Swapping Residues on a Minibinder, One Step at a Time

The target is a DUF4397 domain-containing protein from Kribbella, and the sequence shown may be one domain of it.

Target: MDGQDSGVPVDAVRAGPGQFRLAAERVEIDLLFATGGQTFRVISRPVDIGSGRYLVTVAVVAGPGAGSQLTVQVQVGSRLNRGRP

Starting minibinder: SIDEEVLRIFERKFRRVKDKESREEFINIVRTLLRKGYGRRLRNILRLAKNKKISKEEIRMIAREIFKEIGVPLITALTIIYILINIDPDDEEQ

Predicted complex (target, then binder):
Amino acid sequence: MDGQDSGVPVDAVRAGPGQFRLAAERVEIDLLFATGGQTFRVISRPVDIGSGRYLVTVAVVAGPGAGSQLTVQVQVGSRLNRGRP
Amino acid sequence: SIDEEVLRIFERKFRRVKDKESREEFINIVRTLLRKGYGRRLRNILRLAKNKKISKEEIRMIAREIFKEIGVPLITALTIIYILINIDPDDEEQ
Repeated sequence: MDGQDSGVPVDAVRAGPGQFRLAAERVEIDLLFATGGQTFRVISRPVDIGSGRYLVTVAVVAGPGAGSQLTVQVQVGSRLNRGRP
Repeated sequence: SIDEEVLRIFERKFRRVKDKESREEFINIVRTLLRKGYGRRLRNILRLAKNKKISKEEIRMIAREIFKEIGVPLITALTIIYILINIDPDDEEQ
């Protein structure tokens, strides 16, 4: 029972845990994403403003300003960090 | 009239809103503001904003108070304010 394999499984590198590419169908209530040290949860139905852009109201669920709400623009095709509540 | 001028400006800004139901909701809120006598205040905000004579924070504070006075839900108010501050209808048309 000696020797521990320290190798990383091949799929772990491709599965990178931190980011996703925003698809249109994911722009919906309860989407979680992180940026700038904050984690956001979408709390509104999105408003389509064209060109792959949507307005959503988010609650700040972690980081500076937690408990506040604001409206942000998100872009389909952009890379966002996954949020963890 | 002042009210017609203000309504036309907001209608142009809301053209970027592709969702018909949201666009009609936002337009109806502006009509309610005009009916309640906010036309001059709205025109002044719009003109100052266009000429960059008022900060985005000042616009946000004034507009939030106005929406709160007539009972607009916070999420809706924040969305309309975002459009007011950040959507330039002239850029859309060019």

Every structure and every outcome below is computed: the rankings reflect how good the predicted interface looks, and no experiment stands behind them.

1. The first step makes two swaps in the starting design, K20P and E93S. K20 opens the binder's helix 2, and E93 lies in the loop at its far end. Neither has a steady contact with the target. Can residues like these shift the prediction?

Result: The pair ranks higher and becomes the working design. P20 still touches nothing on the target, while S93 just reaches the target's R53. The binder's Y82, itself unchanged, now also rests against V72. Proline often suits the first turn of a helix, which may help here, but the contacts don't show which swap matters.

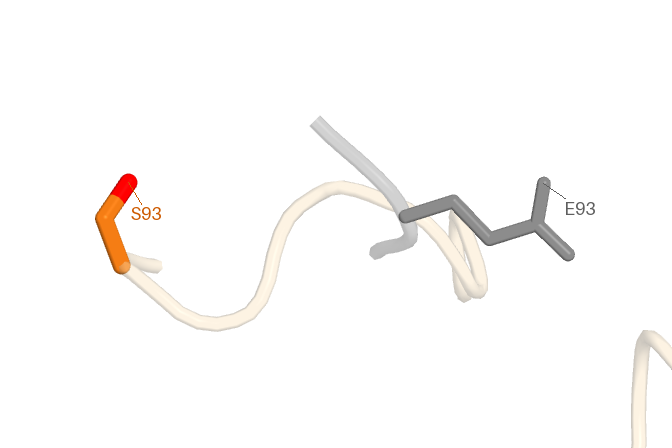
Close-up of E93S, with the old side chain in gray and the new one in orange; target residues would be blue, but none is close enough to be drawn. In every panel, a dashed line is a polar contact in that particular model; the discussion ignores those that don't recur across predictions.

2. Next come K18L and Q94N, both in binder loops. K18 pairs backbone to backbone with the target's D48 and lies along D48, I49 and G50. Q94 offers a backbone hydrogen bond to R53. Does a greasy leucine serve as well as lysine beside this strand?

Result: The step is predicted to impair binding by a wide margin, so the working design stands. The model finds no dependable placement for the variant, leaving no new contacts to read. Leucine lacks lysine's positive charge, which probably suits the acidic D48, though Q94N may share the blame.

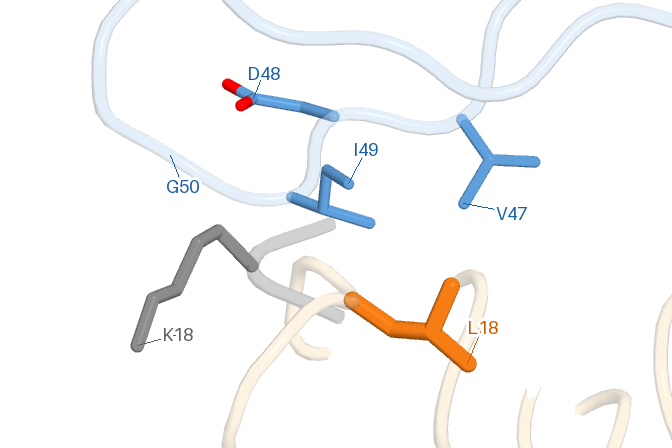
Close-up of K18L, the variant laid onto the earlier design's pose, with target residues V47, D48, I49 and G50.

3. Now D19N and S22Y are tried together. D19, in the loop before helix 2, only grazes the target's D48; S22, in helix 2, lightly meets V47. Is there room for a tyrosine, and does the aspartate's charge count?

Result: Far lower in the ranking, and the swaps are dropped. The two chains no longer settle into a trustworthy arrangement. Tyrosine is much bulkier than serine and may crowd the surface near V47, but D19N also removes a charge, and the two effects can't be separated.

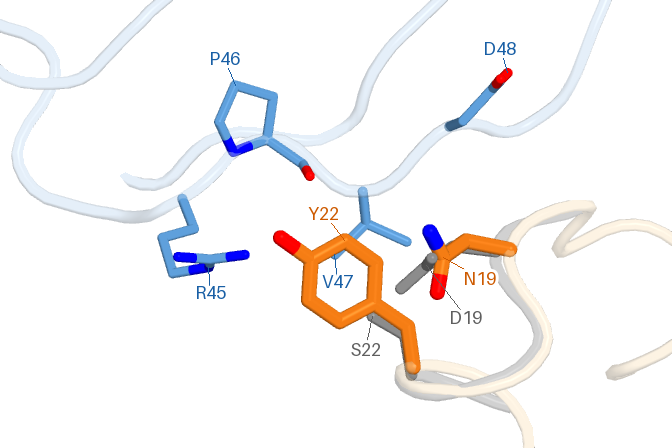
Close-up of S22Y and D19N, the variant laid onto the earlier design's pose, with target residues R45, P46, V47 and D48.

4. This step returns to K18, now as K18I, and adds Y82Q. K18 keeps its backbone pairing with D48 and its contacts along D48, I49 and G50. Y82, in helix 5, lies against the target's L55, T71 and V72, and its side chain hydrogen-bonds to the backbone of G18. Could glutamine, polar but not aromatic, stand in for tyrosine?

Result: Binding is predicted to be much weaker, and the working design is unchanged. No reliable pose emerges. Glutamine has no aromatic ring to lay against L55, a likely cost, while isoleucine again removes the charge near D48.

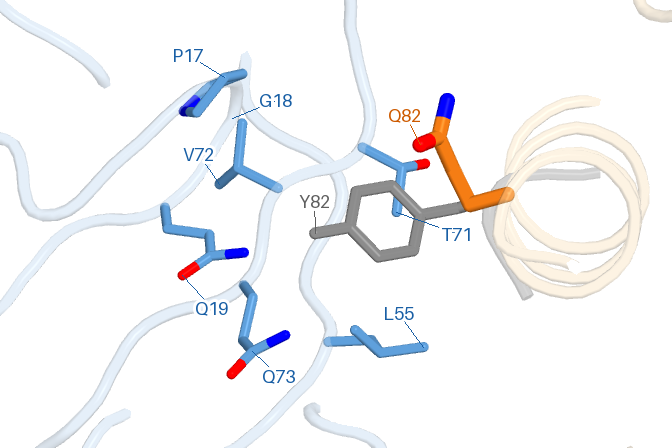
Close-up of Y82Q, the variant laid onto the earlier design's pose, with target residues P17, G18, Q19, L55, T71, V72 and Q73.

5. The swaps here are T79R, in helix 5, and I87V, in the loop that follows it. T79 rests against the target's L55, and I87 brushes I49 and Q73. What does a long, charged side chain do at position 79?

Result: It ranks far lower, so T79 and I87 both stay. The prediction can't say with confidence where the variant sits. Arginine's charge is probably a poor match for the greasy L55; how much the slightly smaller valine contributes is unknown.

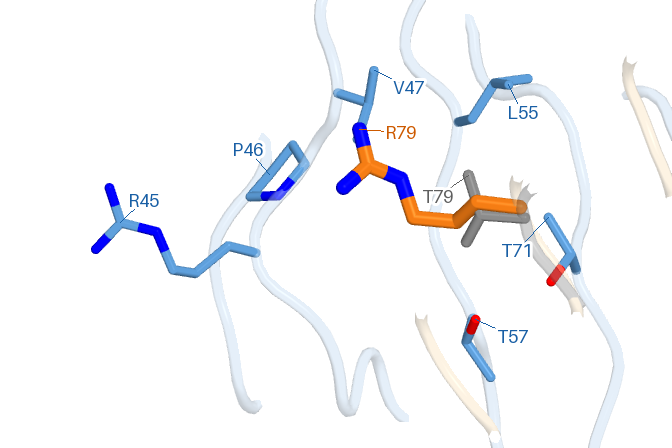
Close-up of T79R, the variant laid onto the earlier design's pose, with target residues R45, P46, V47, L55, T57 and T71.

6. Positions 18 and 82 change again, as K18M and Y82K. The working design still has K18 along D48, I49 and G50, and Y82 against L55, T71 and V72 with its bond to the backbone of G18. Methionine is long and flexible like lysine, but uncharged. Is length enough?

Result: This step is also predicted to impair binding severely, and nothing is carried forward. The model offers no firm placement. Methionine's missing charge and lysine's missing ring are both plausible causes.

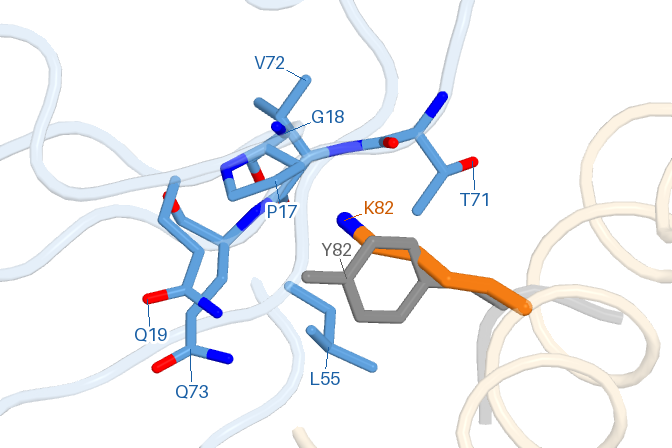
Close-up of Y82K, the variant laid onto the earlier design's pose, with target residues P17, G18, Q19, L55, T71, V72 and Q73.

7. V17R and S22W both fall where the binder meets the target's V47. V17, in the loop, lies against it, and S22, in helix 2, touches it lightly. How would a charged side chain and a large aromatic one fare there?

Result: Much worse in the ranking; V17 and S22 remain. The variant's position can't be predicted with confidence. Arginine puts charge where a greasy contact was, and tryptophan adds a great deal of bulk, so either could disturb the fit.

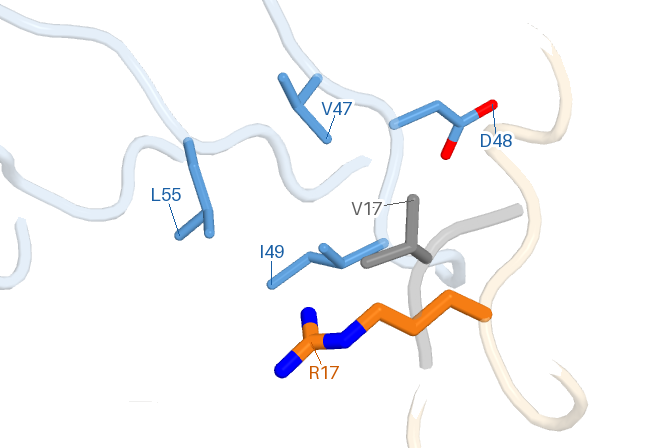
Close-up of V17R, the variant laid onto the earlier design's pose, with target residues V47, D48, I49 and L55.

8. Here K18L reappears, this time with R16K. R16, in helix 1, sits near the target's R53, two positive charges side by side. K18 has its usual place along D48, I49 and G50. With R16K keeping the charge, what becomes of K18L in this new company?

Result: The pair ranks far lower and is set aside, again without a pose to trust. K18L has now failed with two different partners, which fits the idea that position 18 needs its positive charge, although neither step tests it alone.

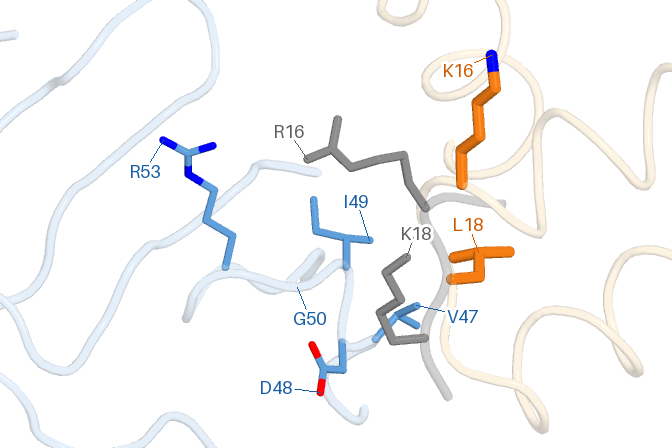
Close-up of K18L and R16K, the variant laid onto the earlier design's pose, with target residues V47, D48, I49, G50 and R53.

9. K18T joins I75L. I75, in helix 5, rests against the target's I43, S44 and T57, while K18 covers D48, I49 and G50. Threonine is short and polar; leucine is simply a reshaped isoleucine. Does either swap fit?

Result: Predicted binding drops sharply, and the working design holds. Once more the complex can't be placed reliably. Threonine loses both the reach and the charge of lysine, which may be the larger problem, since leucine is so similar to isoleucine.

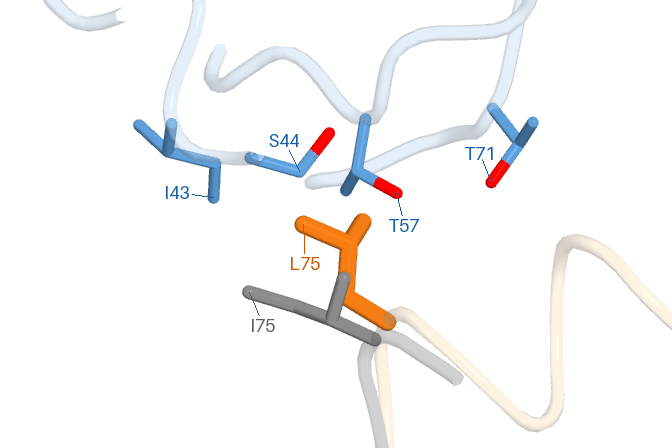
Close-up of I75L, the variant laid onto the earlier design's pose, with target residues I43, S44, T57 and T71.

10. Two helix 5 positions change together, I75S and T79M. I75 lies against I43, S44 and T57, and T79 against L55. One swap takes grease away, and the other adds it. Which way does the balance tip?

Result: The step is predicted to improve binding and gives a new working design. S75 keeps T57 and gains a backbone hydrogen bond to it, but leaves I43 and S44. M79 reaches V47, L55 and V56, with a backbone hydrogen bond to T71. Elsewhere E25 forms a salt bridge with R45, and Y82 leaves V72. Methionine's longer, nonpolar side chain probably suits this greasy patch, though the gain belongs to the pair.

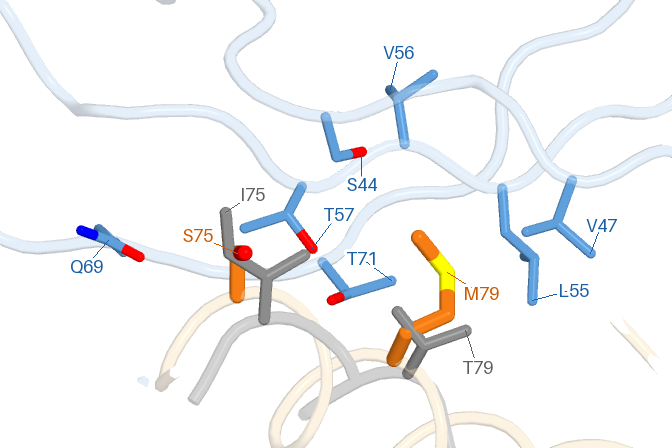
Close-up of T79M and I75S, with target residues S44, V47, L55, V56, T57, Q69 and T71.

11. Also in helix 5, L74E and L78F are tried. Both leucines lie against the target's Q69, and L78 has a backbone hydrogen bond to T71. Would an acid and a larger ring be welcome?

Result: It ranks far lower, so both leucines stay. E74 merely skims Q69; F78 still rests on it but loses the bond to T71. R16 also moves away from R53. The added charge and bulk may both disturb the helix's fit.

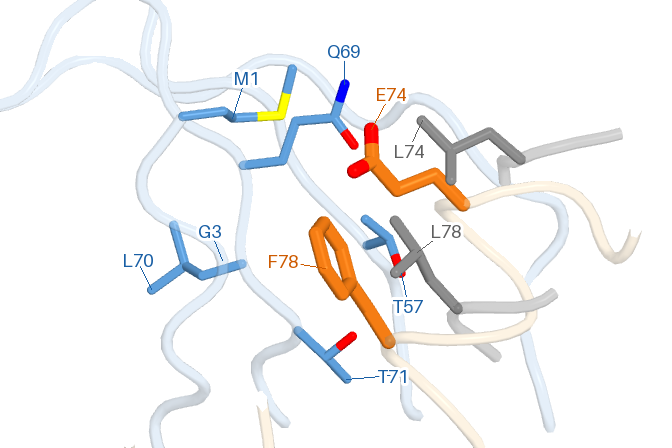
Close-up of L78F and L74E, with target residues M1, G3, T57, Q69, L70 and T71.

12. The step pairs K18Y with L78S. K18 pairs with D48 and covers I49 and G50 as before; L78 touches Q69 and bonds through its backbone to T71. Can tyrosine hold lysine's place?

Result: The variant ranks lower, and the working design is kept. Y18 retains every listed contact of K18, and S78 trades Q69 for extra hydrogen bonding to T71. Yet E25 loses its salt bridge with R45, and F26 comes off V47. Tyrosine keeps the contacts but not the charge, a possible reason for the drop.

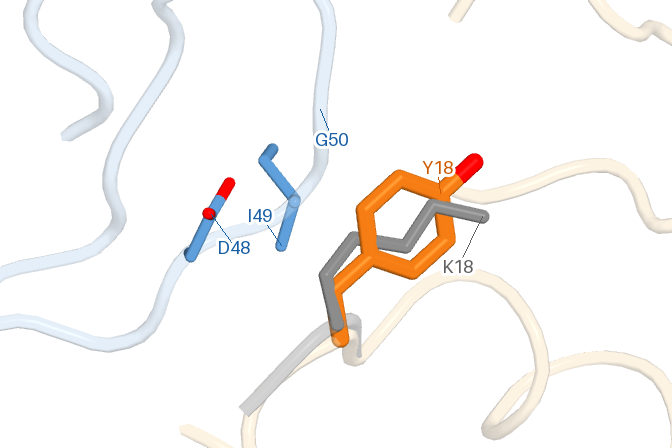
Close-up of K18Y, with target residues D48, I49 and G50.

13. P20K restores the starting lysine in helix 2, where P20 touches nothing on the target, and Y82M replaces the tyrosine lying against L55 and T71. Is a flexible greasy chain a fair exchange for a ring?

Result: Binding is predicted to suffer badly, and neither swap is kept. M82 still meets L55 and T71, and K20 touches nothing. The losses lie elsewhere: E25 to R45, F26 to V47, and L78's backbone bond to T71. Methionine lacks tyrosine's ring and hydroxyl, which may matter beyond the contacts listed.

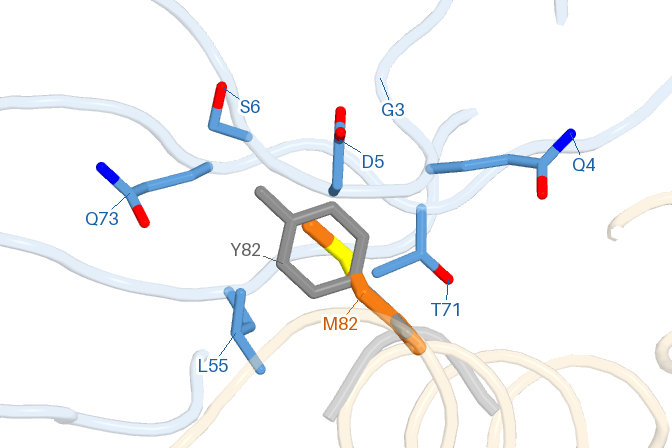
Close-up of Y82M, with target residues G3, Q4, D5, S6, L55, T71 and Q73.

14. R16K comes back, now beside Y82H. In the working design R16's side chain hydrogen-bonds to the backbone of I49 while sitting near R53, and Y82 rests against L55 and T71. Histidine has a ring too, a smaller and more polar one. Is that close enough?

Result: No; the pair ranks far lower and is discarded. H82 still meets L55 and T71, but K16 loses the bond to I49, and E25 loses R45. Histidine's smaller, more polar ring is probably a weaker partner for L55.

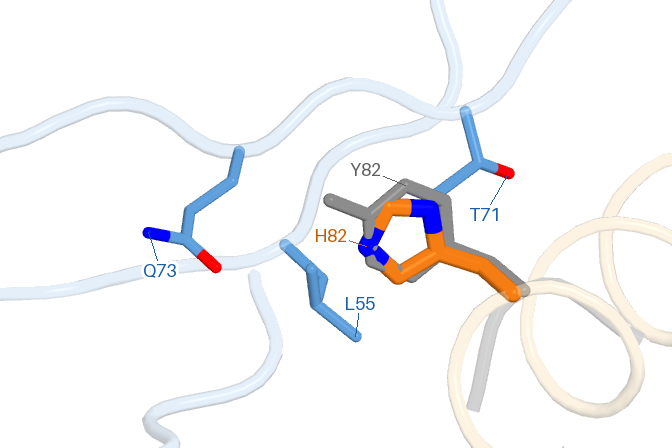
Close-up of Y82H, with target residues L55, T71 and Q73.

15. I62L changes a helix 4 residue with no steady target contact, and I87L changes the loop residue that grazes I49 and Q73. Both swap one greasy side chain for another of equal size. Can so small a change register?

Result: Yes, the step ranks higher and becomes the working design. L87 now rests firmly against I49, and E92 gains a backbone hydrogen bond to R53, while R16 gives up its bond to I49. Leucine's shape may suit I49 better, but I62L came along too.

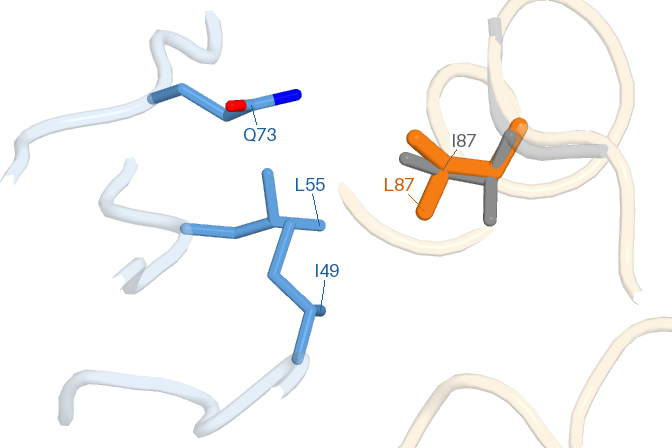
Close-up of I87L, with target residues I49, L55 and Q73.

16. Two aromatics go in, M79Y and L87W. M79 lies against V47, L55 and V56 with its backbone bond to T71, and L87 rests on I49. Does more surface mean more grip?

Result: The prediction falls far below the working design, which stays. No convincing pose is found. Both rings are bulkier and stiffer than what they replace, so crowding is a fair guess.

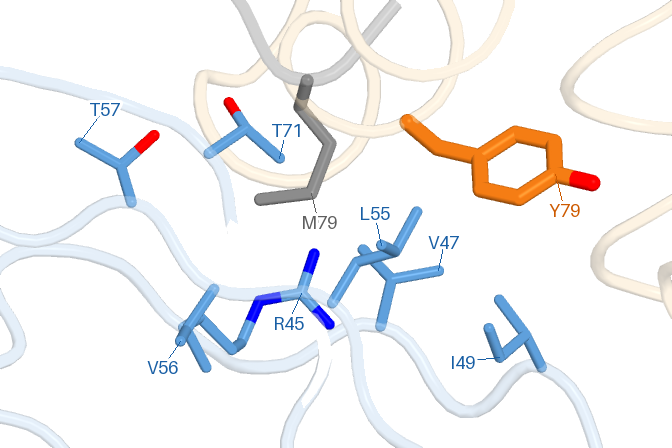
Close-up of M79Y, with target residues R45, V47, I49, L55, V56, T57 and T71.

17. I2L alters a helix 1 residue away from the target, and S93E puts back the starting glutamate where S93 just reaches R53. Would an acid near an arginine help?

Result: The step is predicted to impair binding, and it isn't adopted. E93 makes no steady contact, and neighboring E92 loses its backbone bond to R53. Opposite charges ought to attract, so the contacts show a loss without explaining it.

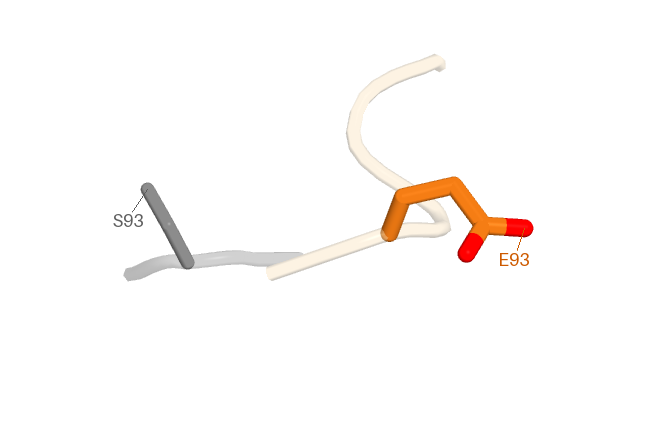
Close-up of S93E, the old binder laid onto the new pose, with no target residue close enough to be drawn.

18. F26E, in helix 2, replaces a ring that lies against V47, and I83L, in helix 5, reshapes a side chain resting on L55. How much does the greasy contact at V47 matter?

Result: It ranks far lower, and both swaps are refused. The variant has no pose worth reading. A charged glutamate is a likely mismatch for V47, whereas I83L is the milder change, though it isn't tested alone.

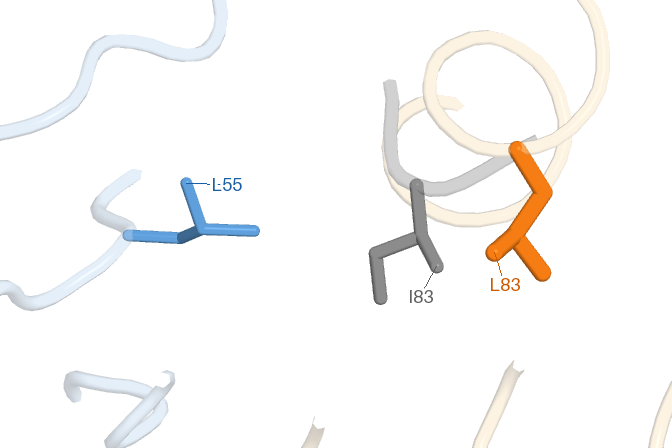
Close-up of I83L, the variant laid onto the earlier design's pose, with target residue L55.

The best design is therefore the one from step 15, carrying K20P, I62L, I75S, T79M, I87L and E93S. It is predicted to be far better than the start.

Final minibinder: SIDEEVLRIFERKFRRVKDPESREEFINIVRTLLRKGYGRRLRNILRLAKNKKISKEEIRMLAREIFKEIGVPLSTALMIIYILINLDPDDESQ

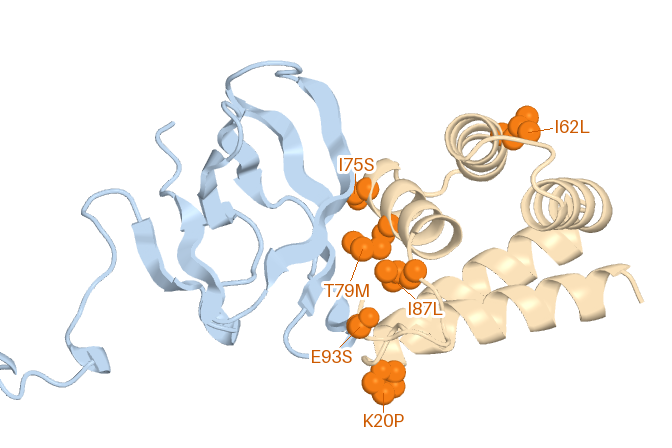
The whole final complex, target pale blue and binder pale orange, with the side chains that differ from the start as orange spheres.

What this target wants from a binder

The predictions favor a mostly greasy interface with a few well-placed charges. At position 18, beside the target's D48, I49 and G50, keep lysine: every uncharged replacement tried ranks lower, even tyrosine with its contacts intact. At 82, against L55 and T71, keep tyrosine, since glutamine, lysine, methionine and histidine all fall far behind. Around V47, favor nonpolar side chains at 17 and 26 and a small one at 22; avoid charge at the first two and large rings at the third. At 79, a flexible methionine looks better than threonine, arginine or tyrosine, and at 87 leucine looks better than isoleucine, valine or tryptophan. Serine at 75 goes with the gain at 79. Leucines at 74 and 78 are worth keeping by Q69, as is E25 facing R45. Every step paired two swaps, so these are leanings for each position, not isolated proofs.